The starting design is a 94-residue minibinder that sits against cytochrome b562 from Marinomonas, using its fourth helix and the tail that follows it.

Target sequence: MYKRLFIGALATFAISTNVMAHGACEARPLHDDMVGIQKKLKAMSGSLKSGDNEQAAINVEQVITLFKNAREQTPYLFVEKKLSGDELAKEMAEYQSVIDDTIVVFTSLETALENNDSAKIKSLMGQIGKQKHIGHSNFKADC

Starting design: SEEEKKYKEEEIEELKALIKKVIESGNKDEKEELKEEFFKKAAKLFDSGGDGYYEDLIKEIEKQAGDDEERREVADLLAEELKMLYNIDGFSFE

From that helix, E81 forms a salt bridge with the target's K49, while M84, N87 and I88 rest against target residues S45, G129 and L41, respectively. The binder's backbone hydrogen-bonds to the target's Q38, K132 and H136. In the tail, F91 lies among target residues L41, F67, I128, Q131 and K132, and F93 among M34, Y95, V98, I99, Q131 and G135. The terminal E94 reaches the target's C25, L30 and H31.

All structures and binding effects here are predictions from modelled interfaces, not measurements. Each variant is made from, and compared with, the baseline, the best design up to that point. Replacements always refer to the binder.

## Variant 1: positions 81, 92, 93 and 94

E81→D, S92→K, F93→I and E94→Q together rank far lower than the start, which remains the baseline. The variant has no reliable pose. Losing the aromatic ring from F93's largely hydrophobic site is a plausible cause, although a shorter acid may also struggle to reach the target's K49.

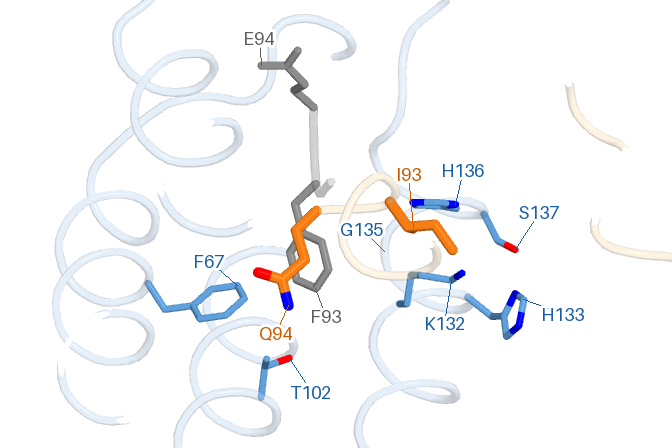
F93→I and E94→Q laid onto the earlier pose near target residues F67, K132 and H136, with old side chains gray, new ones orange and the target blue. Each close-up shows one of several predicted models, with close polar atoms joined by dashes; the discussion ignores those that don't recur across predictions.

## Variant 2: positions 83 and 89

With K83→F and D89→A, computed binding goes up, and both are carried forward. On helix 4, K83 only grazed the target's K122, a like charge, whereas phenylalanine lies against K122 and M125. A89 keeps the backbone hydrogen bond to the target's K132, which needs no acidic side chain. Added nonpolar contact probably helps, though the replacements are not tested separately.

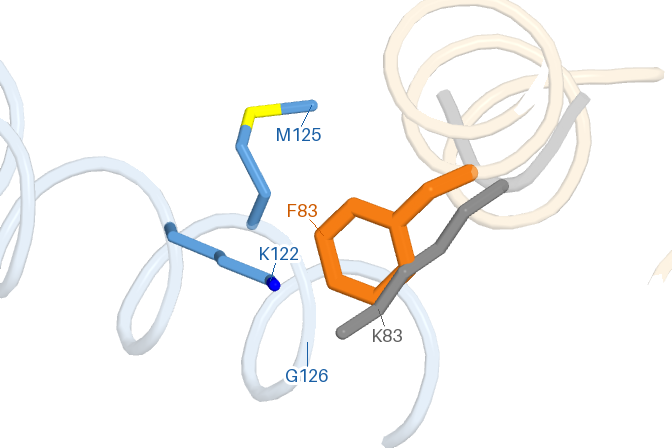
K83→F beside target residues K122, M125 and G126.

## Variant 3: position 43

A43→Y alone increases predicted affinity and joins the baseline. Alanine, on helix 2, made no lasting contact with the target, while tyrosine reaches just far enough to brush its Q38 and K42. So light a touch does not fully explain the gain.

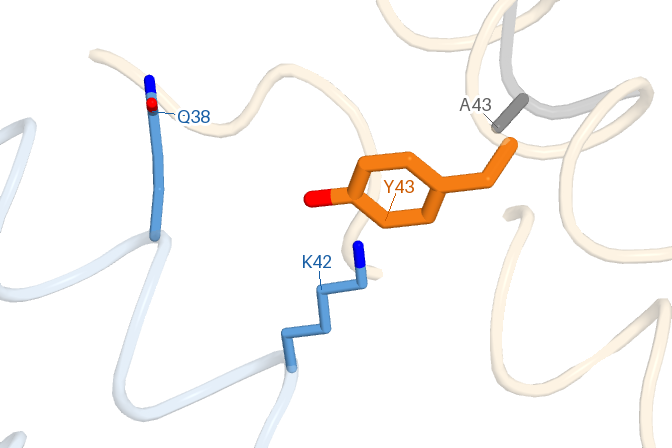
A43→Y beside target residues Q38 and K42.

## Variant 4: positions 90 and 92

The tail replacements G90→D and S92→N are computed to be favorable and are kept. D90 preserves the backbone hydrogen bond to the target's H136, adds side-chain contact with it, and forms a salt bridge with K140. Serine at 92 touched the target's M34 in the baseline; asparagine also meets K140 and makes a backbone hydrogen bond to H136. The pair seems to secure the tail against this basic patch.

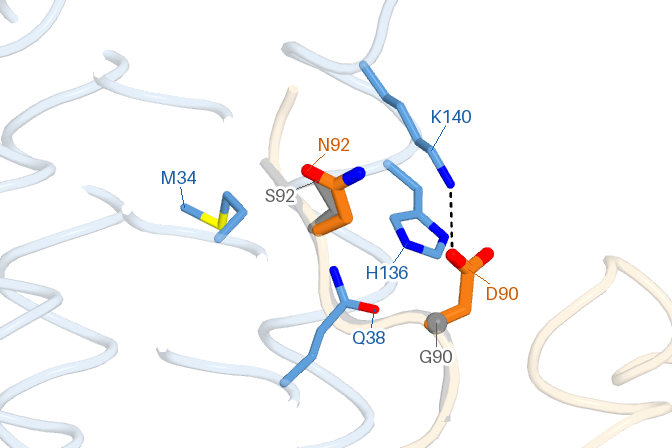
S92→N and G90→D with target residues M34, Q38, H136 and K140.

## Variant 5: positions 83, 84, 89 and 90

Predicted affinity decreases sharply with F83→N, M84→F, A89→L and D90→E, and the baseline stands. N83 loses the target's K122, and F84 keeps M125 but gives up S45 and L48. L89 and E90 merely skim the target, without the former bonds to its K132, H136 and K140. Larger side chains may displace the helix end and tail, but no single replacement can be blamed.

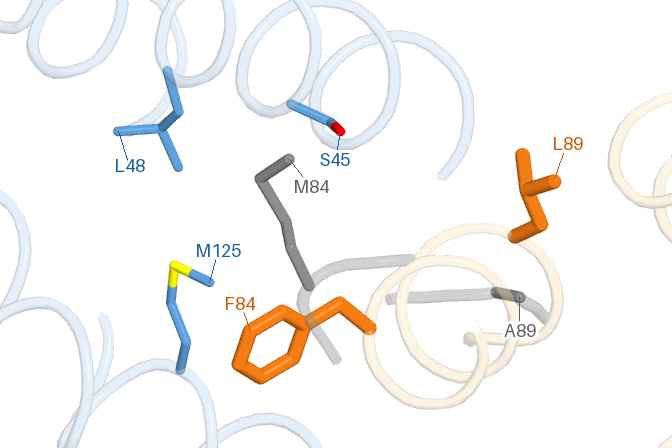
M84→F and A89→L, with target residues S45, L48 and M125.

## Variant 6: positions 87 and 93

N87→D with F93→Y ranks much lower and is discarded. The model cannot place this binder with confidence. Tyrosine would bring a hydroxyl among the target's M34, V98 and I99, and aspartate a charge against its M125 and G129. Either could be costly, since buried polar groups need partners to replace water.

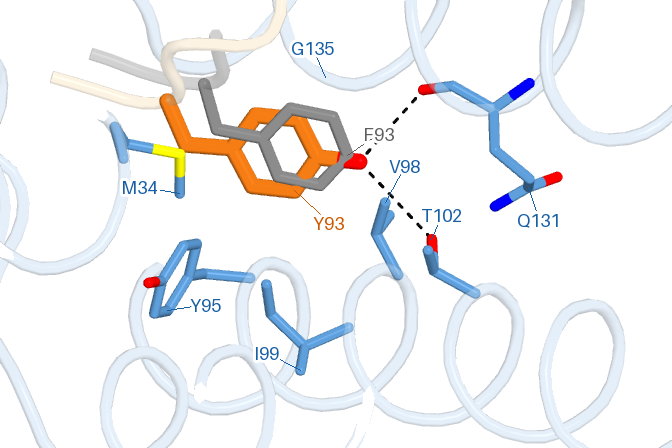
F93→Y among target residues M34, Y95, V98, I99, T102, Q131 and G135.

## Variant 7: positions 81, 83, 92 and 93

Combining E81→A, F83→E, N92→Q and F93→L is computed to be strongly unfavorable, leaving the baseline unchanged. No dependable pose emerges. Alanine cannot form the salt bridge to the target's K49, glutamate removes the ring beside its K122, and leucine offers less surface to the F93 site. Their shares of the loss are unknown.

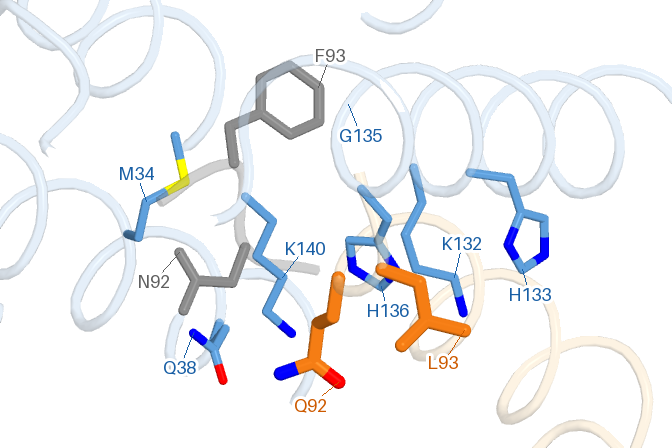
F93→L and N92→Q laid onto the earlier pose near target residues M34, Q38, H136 and K140.

## Variant 8: positions 51 and 93

Computed binding goes down steeply for D51→I with F93→L, and neither is kept. The binder's placement is again uncertain. D51, on helix 3, had only marginal contact with the target's H133, so the loss of F93 is the likelier cause. Hydrophobicity alone may not substitute for a broad, flat ring.

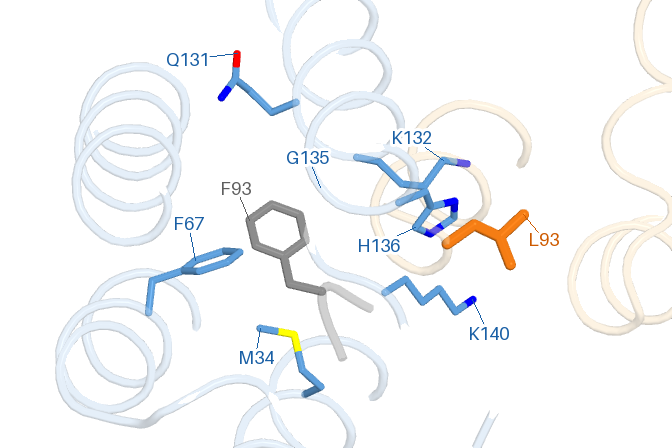
F93→L laid onto the earlier pose near target residues M34, F67, Q131 and G135.

## Variant 9: positions 92 and 93

N92→S and F93→P rank far below the baseline and are set aside. The prediction settles on no clear pose. Proline removes the ring that reached the target's V98 and I99, and it constrains the backbone right beside the hydrogen bond from position 92 to the target's H136.

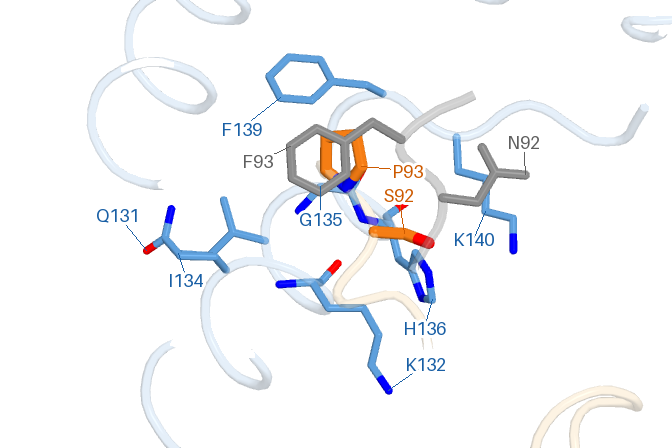
F93→P and N92→S laid onto the earlier pose near target residues G135, H136, F139 and K140.

## Variant 10: positions 39 and 94

With F39→L and E94→R, predicted affinity decreases, so the baseline holds. L39, on helix 2, loses a faint contact with the target's K49. In the baseline, E94 forms a salt bridge with the target's R28, touches C25, L30 and Y76, and hydrogen-bonds to the backbone of H31, Y76 and A141. Arginine retains only the backbone bond to A141, perhaps because it is too long and shares R28's charge.

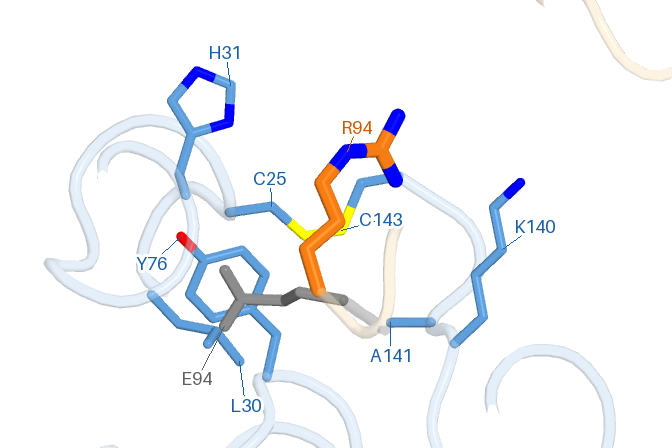
E94→R with target residues C25, L30, H31, Y76 and A141.

## Variant 11: positions 43 and 92

Y43→A and N92→S, both returns to the starting residue, rank much lower and are not adopted. Alanine gives up the contact that tyrosine by now makes with the target's K42. Serine keeps the target's M34 and H136 but loses K140. Elsewhere, the binder's E81 and M84 lose hold of target residues K49 and L48, suggesting that helix 4 shifts as well.

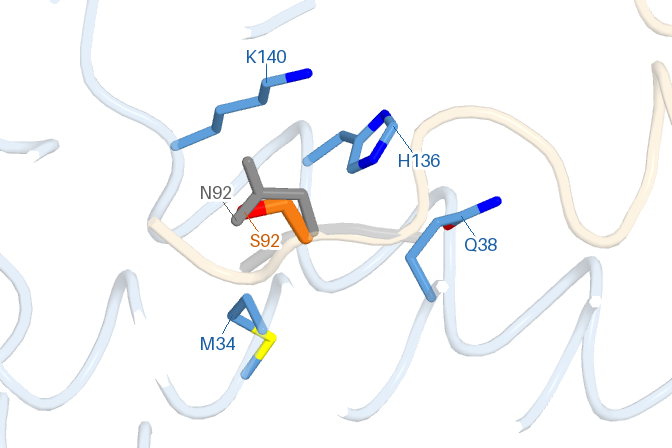
N92→S with target residues M34, Q38, H136 and K140.

## Variant 12: positions 89 and 93

A89→Y with F93→H is computed to be highly unfavorable, and the baseline stays. No trustworthy pose is found. Histidine is aromatic but smaller and more polar than phenylalanine, probably a poor match for the target's M34, V98 and I99. Tyrosine may also crowd the backbone bond to the target's K132.

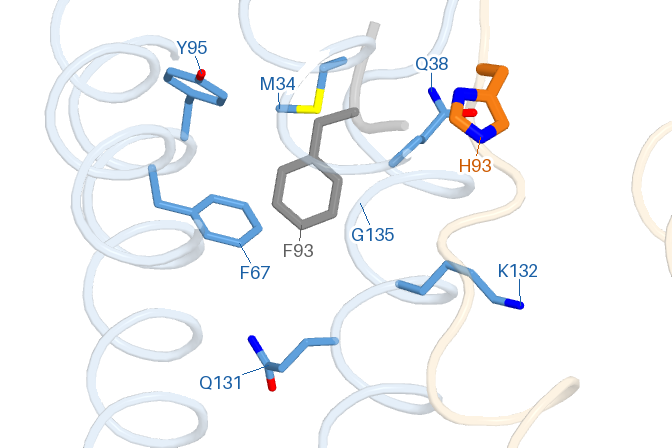
F93→H laid onto the earlier pose near target residues M34, F67, Y95, Q131 and G135.

## Variant 13: positions 39, 81, 84 and 94

Computed binding goes up with F39→H, E81→L, M84→I and E94→Q, and all four enter the baseline. Where F39 only grazed the target's K49, histidine rests against K49 and S45 and hydrogen-bonds to S45. L81 gives up the salt bridge but still touches K49, and I84 keeps methionine's target partners S45, L48 and M125.

Q94 retains the target's L30, Y76 and A141 while losing C25, R28 and H31. The salt bridges from 81 and 94 thus appear dispensable in this combination. H39 supplies the clearest new contact, but its contribution is not isolated.

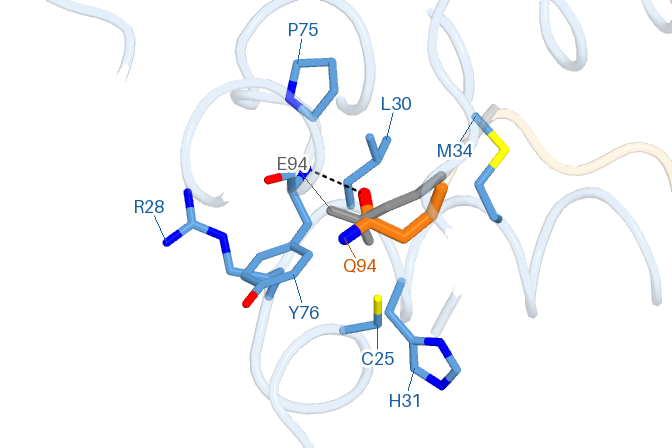
E94→Q with target residues C25, R28, L30, H31 and Y76.

## Variant 14: positions 81 and 91

L81→A and F91→E cause a large decrease in predicted affinity and are dropped. The model finds no convincing placement. Alanine shortens the side chain lying against the target's K49, while glutamate puts a charge where a ring met the target's L41, F67 and I128. The latter looks more disruptive on chemical grounds.

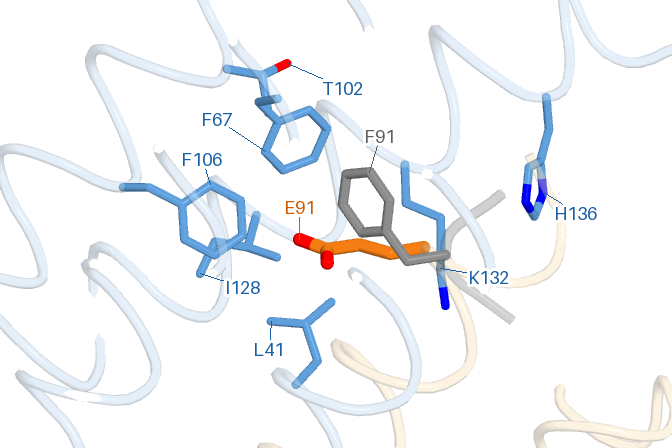
F91→E laid onto the earlier pose near target residues L41, F67, I128 and K132.

## Variant 15: positions 26, 43, 83 and 90

The set G26→K, Y43→M, F83→L and D90→G ranks far lower, so the baseline is retained. Loop position 26 stays clear of the target, and M43 still touches the target's K42. However, L83 loses the target's K122 and M125, and G90 keeps only its backbone bond to H136, forfeiting the K140 salt bridge. These losses plausibly account for much of the decline.

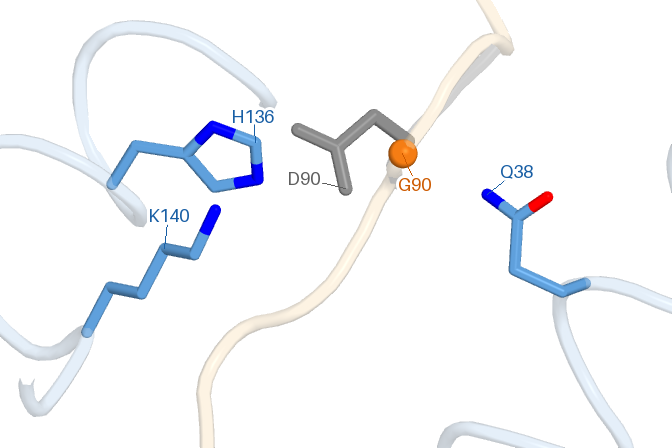
D90→G with target residues Q38, H136 and K140.

## Variant 16: positions 85 and 94

L85→I with Q94→N leaves computed binding essentially unchanged, and the baseline is not replaced. Position 85, on helix 4, loses a slight contact with the target's S45. N94 trades side-chain contact with the target's L30 and Y76 for C25, K140 and C143, while still hydrogen-bonding to the backbone of Y76 and A141. The terminus seems able to settle in more than one way.

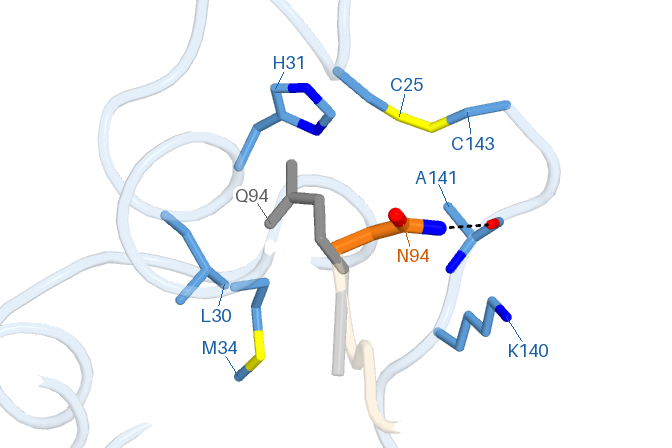
Q94→N with target residues C25, L30, K140, A141 and C143.

## Variant 17: positions 84 and 93

Predicted affinity decreases greatly with I84→M and F93→D, and neither is carried forward. The pose cannot be established. Methionine served at 84 in earlier baselines, which points toward aspartate, a small, charged side chain ill suited to the target's M34, V98 and I99.

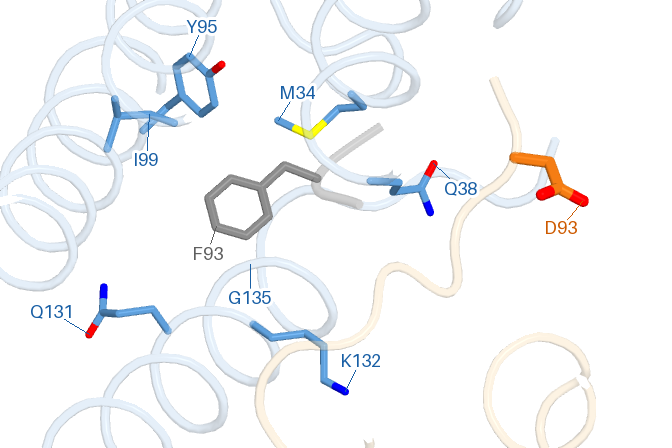
F93→D laid onto the earlier pose near target residues M34, Y95, I99, Q131 and G135.

## Variant 18: position 91

F91→E on its own is computed to be strongly unfavorable, and the baseline is kept. With no reliable pose even when L81 is intact, this replacement is enough to reproduce the outcome of variant 14. The target's nearby K132 apparently cannot compensate for removing the ring from L41, F67 and I128.

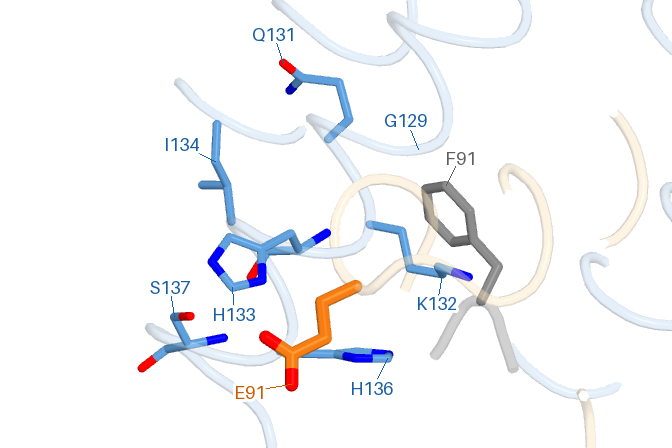
F91→E laid onto the earlier pose near target residues Q131, K132, H133 and H136.

## Variant 19: positions 87 and 88

N87→S and I88→S rank much lower and are discarded. The binder again lacks a well-defined position. At the end of helix 4, N87 lay against the target's M125 and G129, and I88 against its L41. Two small polar serines probably leave this surface poorly covered.

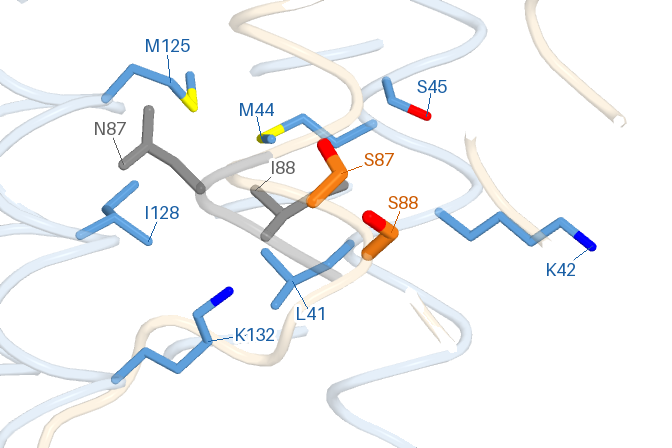
N87→S and I88→S laid onto the earlier pose near target residues L41, S45, M125 and I128.

## The resulting design

The best design is variant 13, which ranks far higher than the start and has a confidently predicted interface. It carries F39→H, A43→Y, E81→L, K83→F, M84→I, D89→A, G90→D, S92→N and E94→Q. Its unchanged E36 forms a salt bridge with the target's K49.

Final design: SEEEKKYKEEEIEELKALIKKVIESGNKDEKEELKEEFHKKAYKLFDSGGDGYYEDLIKEIEKQAGDDEERREVADLLAELLFILYNIADFNFQ

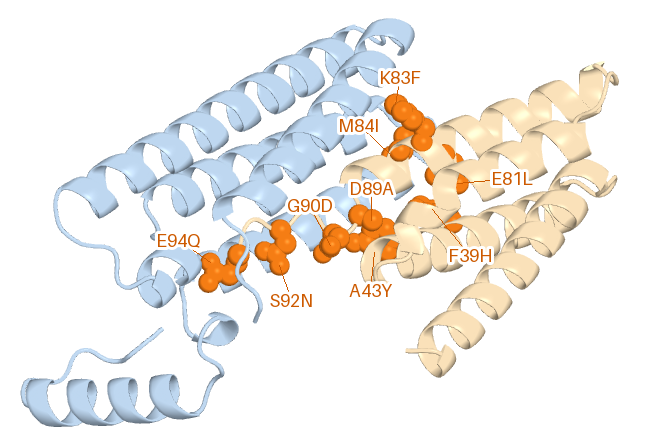
The whole final complex, with the target pale blue, the binder pale orange and side chains that differ from the start as orange spheres.

## What the target wants from a binder

The predictions favor phenylalanine at binder positions 91 and 93, the first facing the target's L41, F67 and I128, the second its M34, V98 and I99. Glutamate at 91 is sufficient to lose the predicted pose. Every variant that replaces F93 also loses it, although each carries other changes.

Around these rings, the predictions favor a small residue at 89, aspartate at 90 and asparagine at 92, engaging the target's K132, H136 and K140. On helix 4, they favor phenylalanine at 83 against the target's K122 and M125, isoleucine or methionine at 84, and retention of N87 and I88. Tyrosine at 43 helps beside the target's K42, while histidine at 39 and leucine at 81 belong to the best combination near its S45 and K49. Position 94 accepts glutamate, glutamine or asparagine.

The computed results argue against charge or smaller side chains at the two phenylalanine sites and, less certainly because the changes come in groups, against bulk at 89, serines at 87 and 88, and arginine at 94.